# Side-chain replacements in a minibinder for a bacterial tetratricopeptide repeat protein

The target is a bacterial tetratricopeptide repeat protein.

Target sequence: DDALNCFYKSLEIDEHFKTYHRVYQILKVQEKQNESFTALQKAFQLNMRNDKVASDYAEMLIALNRYNEANEILLSILERNPTYRYANELIALLNAHNNQQTD

Starting binder sequence: SLEAELNEAERLMNAGQDGATLKLLIKIVKRIIRRTKRQIRRSGGGERSFQLQFKLFQAKRLLRDIKAARRAGRISNFDLELMYLTAKAFAA

Co-folded model of the target and the binder:
């Protein structure tokens, strides 16, 4: 809580995607899902080209069953970095899910 | 028990024994992975199986990150606590 307060005060002065990402990580382990999702969205909006943030955002979308949105983000990551392990693994997982639904 | 191991990992972490914490977390996450694989086999496919496979991906990634931190020989208190809490959440 004290660490969260310091991060929130830092954000009031200067919005920074890494600070939002740290807030997301704290809120996620506190099981505050809606608040953690909001913080992650802000981190993604401030730097859409950070592969870790984008991959975390796609993971959150998968957890929320928003598979098409996650797929779009993961494909965008792979356009920038075709060998990013986690995006490749998540795309394979989503492709397997799509095939189960069509069969 | 998994809970007992998590409690011991917390004690080691609070005592500043980062290396011992990481070593125990590896054991804990490997057990979670084995449990999740069993849950996948019992799930019979479908959406539940997919969500369990997604959890398996996340647990395997955590294991890789913990092993990498151990090889590096140092880890920040924030990152160590995050790894512990993530493992604890997977165990629930």
């Amino acid at each position: 809580d004290d660490a969260l307060n310091c991060f929130y005060k830092s954000l009031e002065i200067d919005e920074h995607f890494k600070t939002y990402h740290r807030v997301y990580q704290i809120l996620k382990v506190q099981e505050k899902q809606n608040e953690s999702f909001t913080a992650l969205q802000k981190a993604f909006q401030l730097n859409m080209r950070n592969d870790k943030v984008a991959s975390d955002y796609a993971e959150m979308l998968i957890a929320l069953n928003r598979y098409n949105e996650a797929n779009e983000i993961l494909l965008s990551i792979l356009e920038r970095n075709p060998t990013y392990r986690y995006a490749n693994e998540l795309i394979a997982l989503l492709n397997a899910h799509n095939n189960q639904q069509t069969d | 028990s998994l809970e007992a191991e998590l409690n011991e990992a917390e004690r080691l972490m609070n005592a500043g024994q980062d290396g011992a914490t990481l070593k125990l977390l590896i054991k804990i996450v490997k057990r979670i992975i084995r449990r999740t694989k069993r849950q996948i086999r019992r799930s019979g496919g479908g959406e539940r199986s997919f969500q369990l496979q997604f959890k398996l991906f996340q647990a395997k990634r955590l294991l890789r990150d913990i092993k990498a931190a151990r090889r590096a020989g140092r880890i920040s208190n924030f990152d160590l606590e995050l790894m512990y809490l993530t493992a604890k959440a997977f165990a629930a």

All structures and binding effects described here are computed, and experiments would be needed to confirm them.

## E47S

Replacing E47 with serine in binder helix 3 leaves predicted binding about the same. The glutamate hydrogen-bonds to target Y67 and H97, whereas the shorter serine makes no lasting contact. These bonds seem to add little, perhaps because water serves equally well as a partner. The starting design remains the current lead.

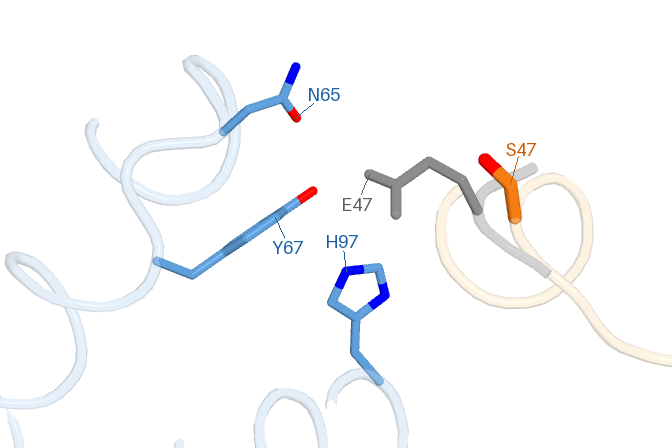
E47S with target N65, Y67 and H97, showing the old side chain in gray, the new one in orange and target residues in blue. Here and below, any dashes link polar atoms that lie close in one sampled model; the discussion ignores those that don't recur across predictions.

## F50L

Predicted binding is weaker with F50L, also in helix 3. The phenylalanine rests against target I62, Y67, L93 and H97. Leucine keeps these contacts except for I62, and nearby hydrogen bonds rearrange. It is still hydrophobic, but probably covers this patch less well than a broad, flat ring.

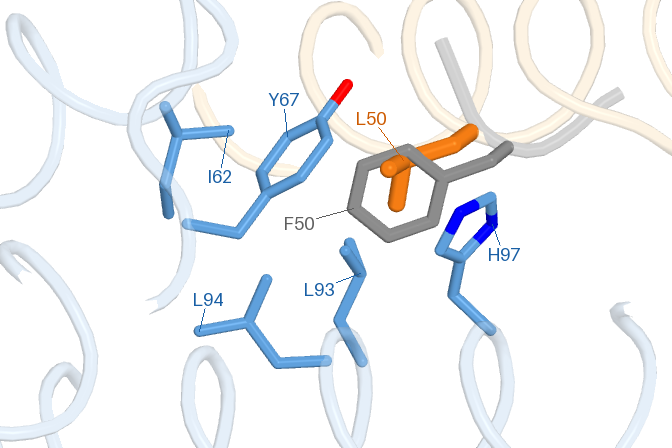
F50L beside target I62, Y67, L93, L94 and H97.

## F50N

F50N has a large negative predicted effect. With a small polar amide in place of the ring that lies on target Y67 and L93, the binder cannot be placed reliably, so its new contacts are unknown. The loss of nonpolar packing is a likely cause.

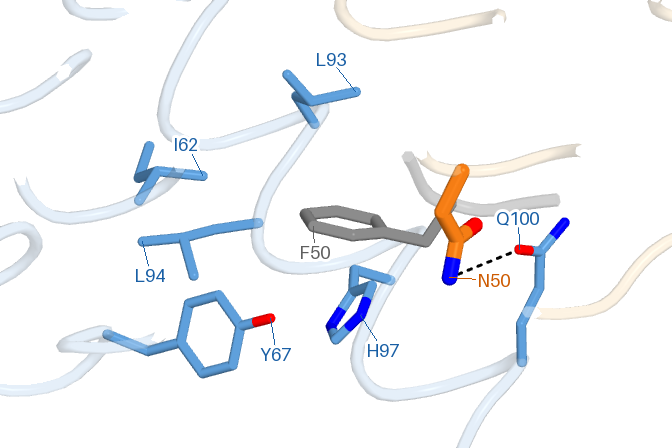
F50N with target I62, Y67, L93, L94, H97 and Q100.

## F57D

The helix 3 mutant F57D is predicted to bind much more weakly. Binder F57 lies against target E59, Y86, E89 and L90, while the mutant yields no dependable arrangement of the complex. Aspartate removes hydrophobic surface and would bring a negative charge near the target glutamates, both plausible penalties.

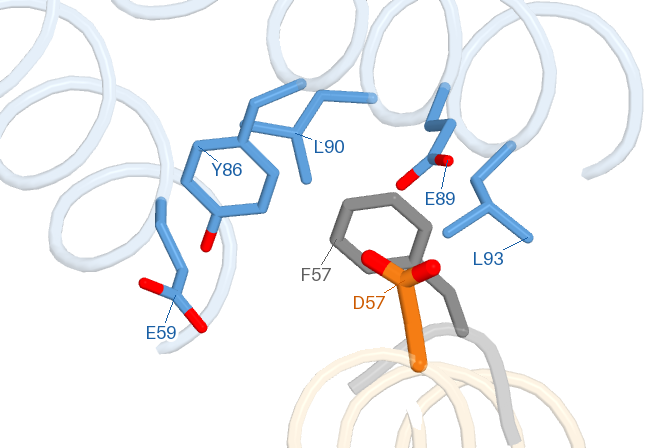
F57D among target E59, Y86, E89, L90 and L93.

## R61L

With R61L in helix 3, predicted binding weakens. The arginine forms a salt bridge with target E59 and leans on Y86, although it also sits near the target's positively charged K52. Leucine retains only the Y86 contact, which suggests that the salt bridge is worth more than the repulsion costs.

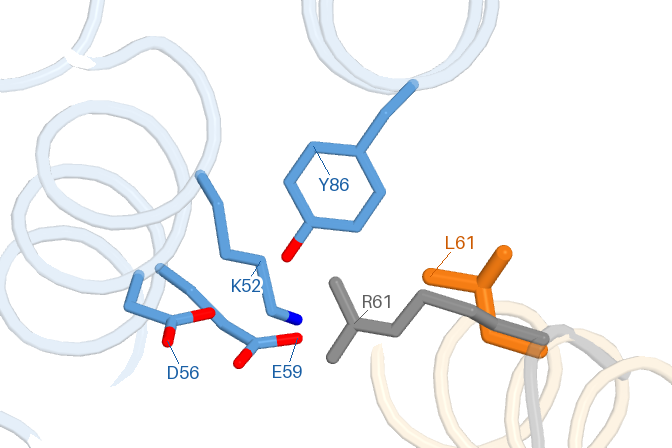
R61L near target K52, D56, E59 and Y86.

## R64Q

The predicted effect of R64Q, further along helix 3, is neutral. Binder R64 pairs with target E89 while lying against the like-charged R85. Glutamine only grazes target R85 and Y86, and the hydrogen bond from binder Q58 to target E59 also disappears. Losing attraction and repulsion together may roughly balance out. The current lead is unchanged.

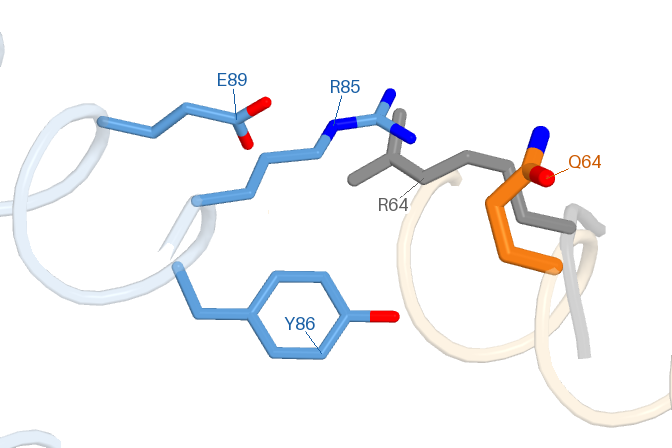
R64Q with target R85, Y86 and E89.

## A89Q

A89Q, in binder helix 4, makes predicted binding stronger. Alanine has no persistent contact with the target, but the longer glutamine reaches the backbone of target K28 and hydrogen-bonds to it. This probably extends the interface without sacrificing an existing interaction. The mutant becomes the current lead.

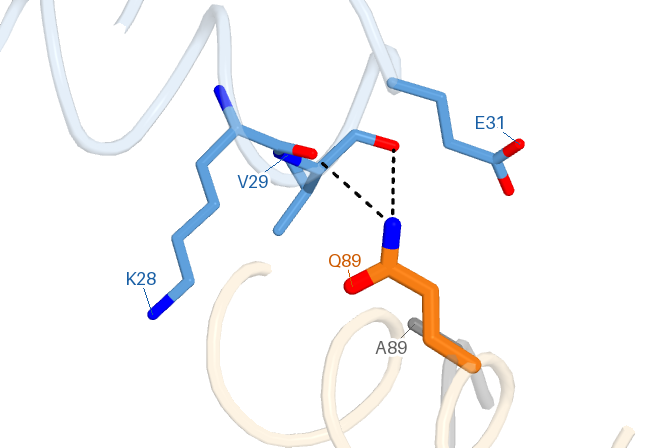
A89Q beside target K28, V29 and E31.

## F50H

Adding F50H to the current lead makes predicted binding much weaker. Of the target patch formed by I62, Y67, L93 and H97, histidine touches only H97, and binder E47 loses its hydrogen bond to target Y67. An aromatic ring alone is apparently insufficient when it is smaller and more polar than that of phenylalanine.

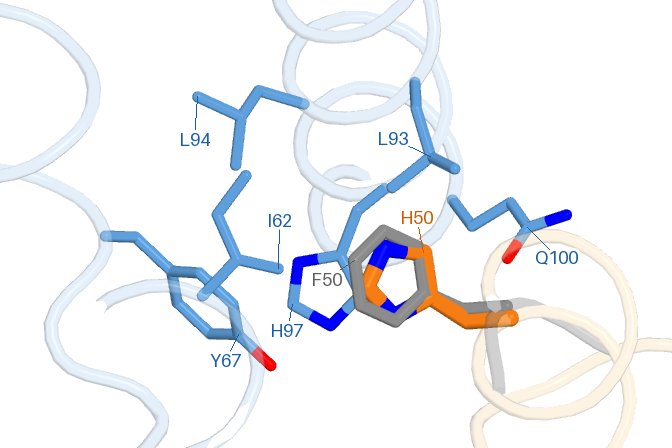
F50H with target I62, Y67, L93, L94, H97 and Q100.

## L24R/Q51L/D65E/L82I

Together, L24R/Q51L/D65E/L82I have a positive predicted effect, and this mutant takes over as the current lead. In helix 3, binder D65 only brushes target Y86, whereas the longer E65 forms a salt bridge with target K52. In helix 4, I82 keeps the leucine's contacts with target Q25 and V29 and adds I26.

Binder position 24, in helix 2, has no stable target contact before or after, and Q51L gives up a marginal approach to target N65 and Y67. Nearby packing also shifts, with binder F78 gaining target Q25 and binder F50 losing target I62. The new salt bridge and helix 4 packing are plausible contributors, but no replacement is tested alone.

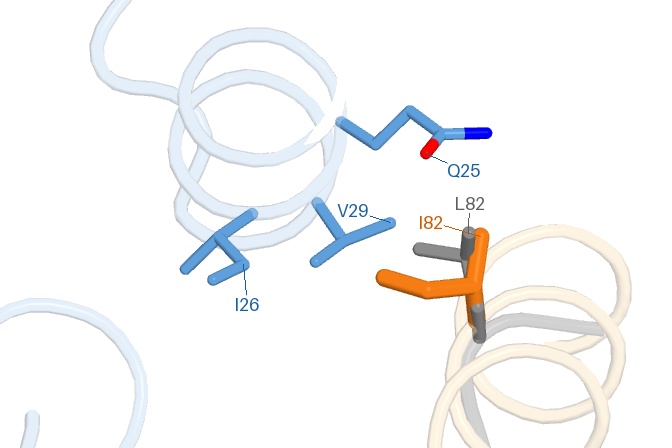
L82I with target Q25, I26 and V29.

## R64Y

R64Y weakens predicted binding. The salt bridge to target E89 and the packing against R85 vanish, and tyrosine makes only glancing contact with target Y86. Because glutamine gives up the same interactions without penalty in an earlier background, their loss does not explain the result. The bulky, rigid ring may simply be harder to accommodate.

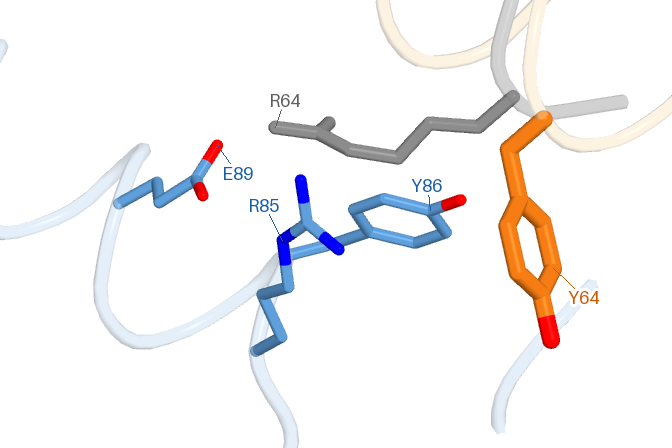
R64Y near target R85, Y86 and E89.

## E47Q

Predicted binding is essentially unchanged by E47Q, and the replacement is not kept. In the current lead, E47 hydrogen-bonds to target H97. Glutamine bonds to both H97 and Y67, and binder F54 gains contact with target L90. As with serine, the hydrogen bonds at this position appear to matter little.

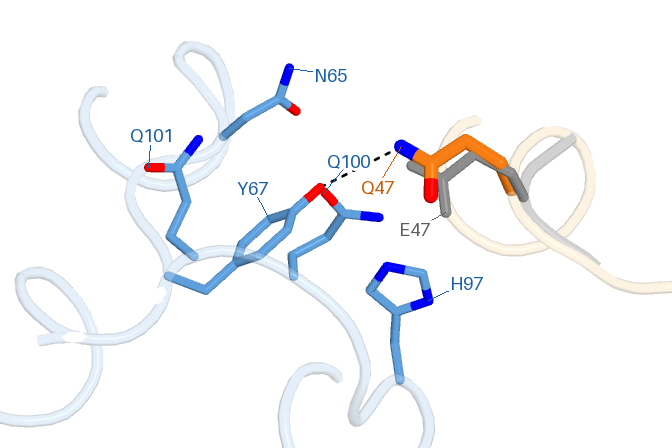
E47Q with target N65, Y67, H97, Q100 and Q101.

## F50T

For F50T, the predicted effect is strongly negative. Threonine stays against target H97 and hydrogen-bonds to H97 and Q100, but loses the ring's packing with Y67 and L93. Hydrogen bonds from binder E47 and Q58 are lost too. New polar contacts seem a poor exchange for broad hydrophobic coverage here.

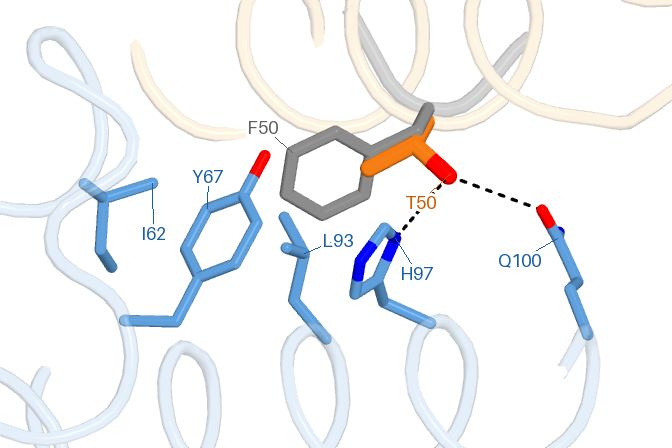
F50T beside target I62, Y67, L93, H97 and Q100.

## E47Y/F54D/I82A/L85S

Predicted binding is far weaker for E47Y/F54D/I82A/L85S. In the current lead, binder E47 bonds to target H97, and binder F54 fits against target E59, I62, A63 and L93. Binder I82 and L85 cover the area around target V29.

No trustworthy placement emerges for the mutant. Stripping hydrophobic surface from both contacting helices while adding a charge near target E59 could account for this, although the individual effects cannot be separated.

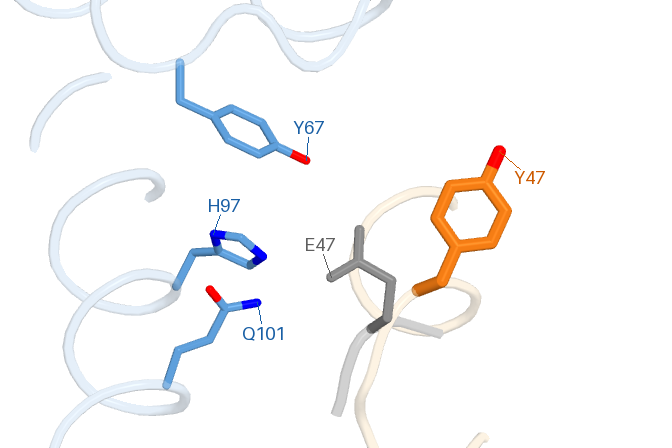
E47Y with target Y67, H97 and Q101, with the mutant laid onto the earlier design's pose.

## F54V

The helix 3 replacement F54V has a negative predicted effect. Where phenylalanine spans target E59, I62, A63 and L93, valine scarcely reaches I62 and L93. Binder F50, F57 and Q58 pick up some packing, but apparently too little to make up for the missing ring.

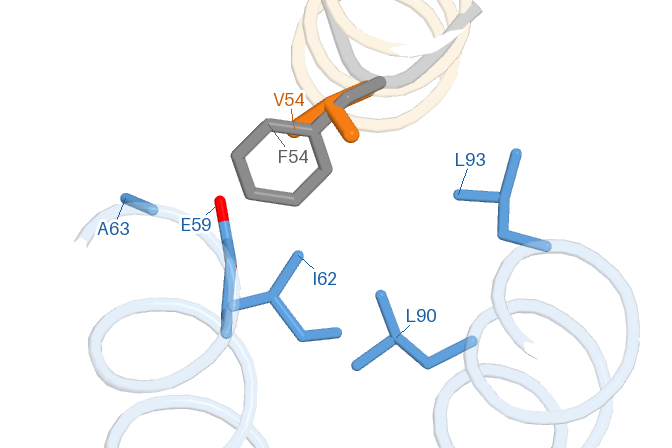
F54V among target E59, I62, A63, L90 and L93.

## F57I

Predicted binding is much stronger with F57I, which joins the current lead. Isoleucine keeps the contacts with target Y86 and E89 and trades E59 and L90 for L93. Binder F54 now reaches target L90, and binder Q58 rests against target E59 instead of hydrogen-bonding to it.

The contacts alone do not explain so large a gain. Taken with F57D, the result suggests that this site favors a nonpolar residue, and that a compact, branched one lets its neighbors settle better.

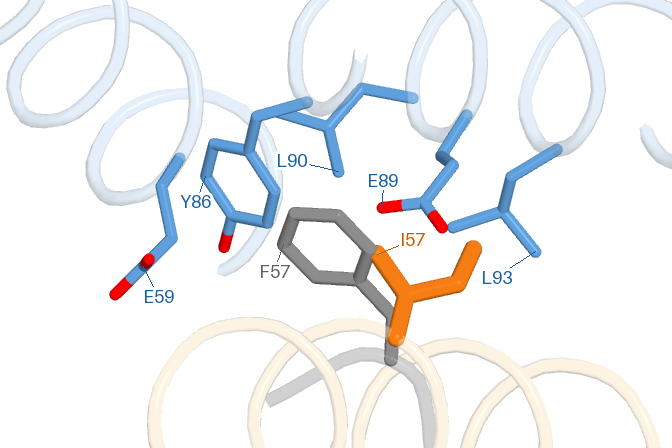
F57I with target E59, Y86, E89, L90 and L93.

## R61W

The R61W mutant is predicted to bind more weakly. In the current lead, R61 forms salt bridges with target D56 and E59 and a hydrogen bond with S55. Tryptophan lies against target Y84 and Y86 but supplies none of these polar interactions, and binder R64 loses its bridge to target E89. As with leucine, packing seems unable to substitute for charge pairing.

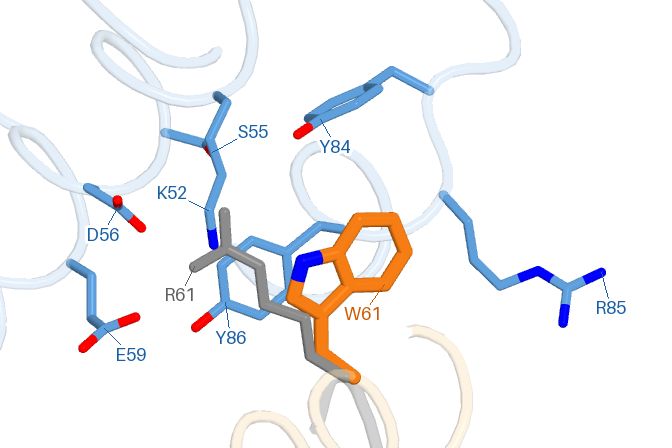
R61W near target K52, S55, D56, E59, Y84, R85 and Y86.

## F54Y/Q58K/R61I/F78K

F54Y/Q58K/R61I/F78K sharply weakens predicted binding. Binder Y54 retains only target I62 and L90, and binder K58 hardly meets target E59. Binder I61 keeps target Y86 but loses the arginine's polar network. In helix 4, F78 covers target F7, R22, Q25 and I26, whereas lysine touches only I26.

Binder R64 and Q89 also lose their polar links, and some new packing elsewhere evidently fails to compensate. The decline cannot be assigned to any single replacement, and none is kept.

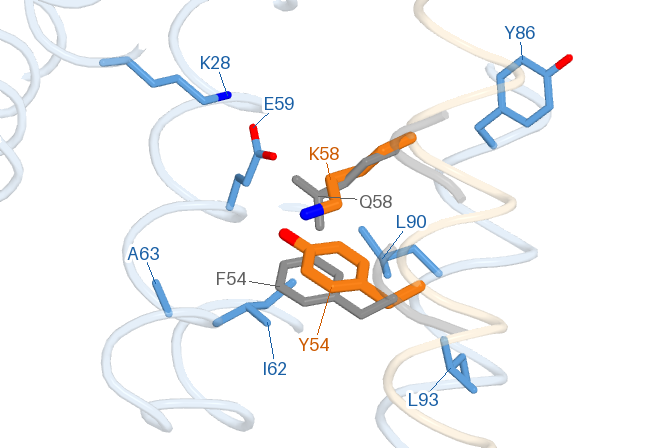
F54Y/Q58K with target K28, E59, I62, A63, Y86, L90 and L93.

## The final design: L24R/Q51L/F57I/D65E/L82I/A89Q

The best design overall is the lead obtained with F57I. Its predicted binding is much stronger than that of the starting design, and its interface is modelled with confidence.

Final binder sequence: SLEAELNEAERLMNAGQDGATLKRLIKIVKRIIRRTKRQIRRSGGGERSFLLQFKLIQAKRLLREIKAARRAGRISNFDLEIMYLTAKQFAA

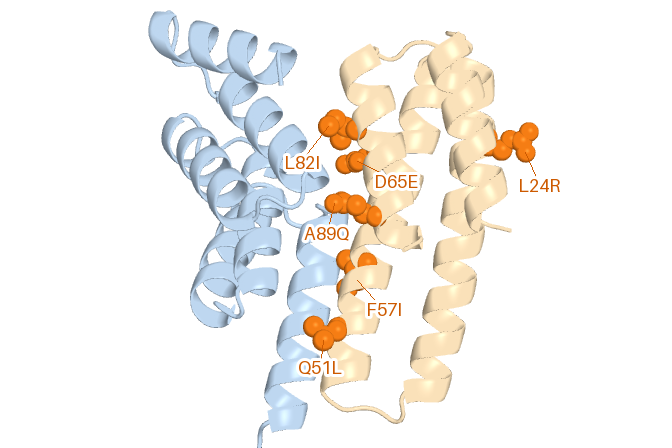
The whole final complex, with the target in pale blue, the binder in pale orange and side chains that differ from the start as orange spheres.

## What this target wants from a binder

The predictions favor a hydrophobic stripe along binder helix 3. Phenylalanine suits position 50, against target Y67, L93 and H97, and position 54, against target I62, A63, L90 and L93. At binder position 57, the more compact isoleucine is preferred. Beside this stripe, arginine at binder position 61 complements target D56 and E59.

On binder helix 4, the predictions favor glutamine at position 89, which reaches the target backbone at K28 and V29. The best design also has nonpolar F78, I82 and L85 over the target surface around Q25, I26 and V29, and pairs its helix 3 residue E65 with target K52. Support for these comes only from modelled contacts and combined replacements.

Binder position 47 accepts serine or glutamine, and position 64 accepts glutamine but fares worse with tyrosine. The predictions argue against smaller or polar residues at binder position 50, shrinking the side chain at 54, placing an acid at 57, and exchanging the charge at 61 for a hydrophobic group.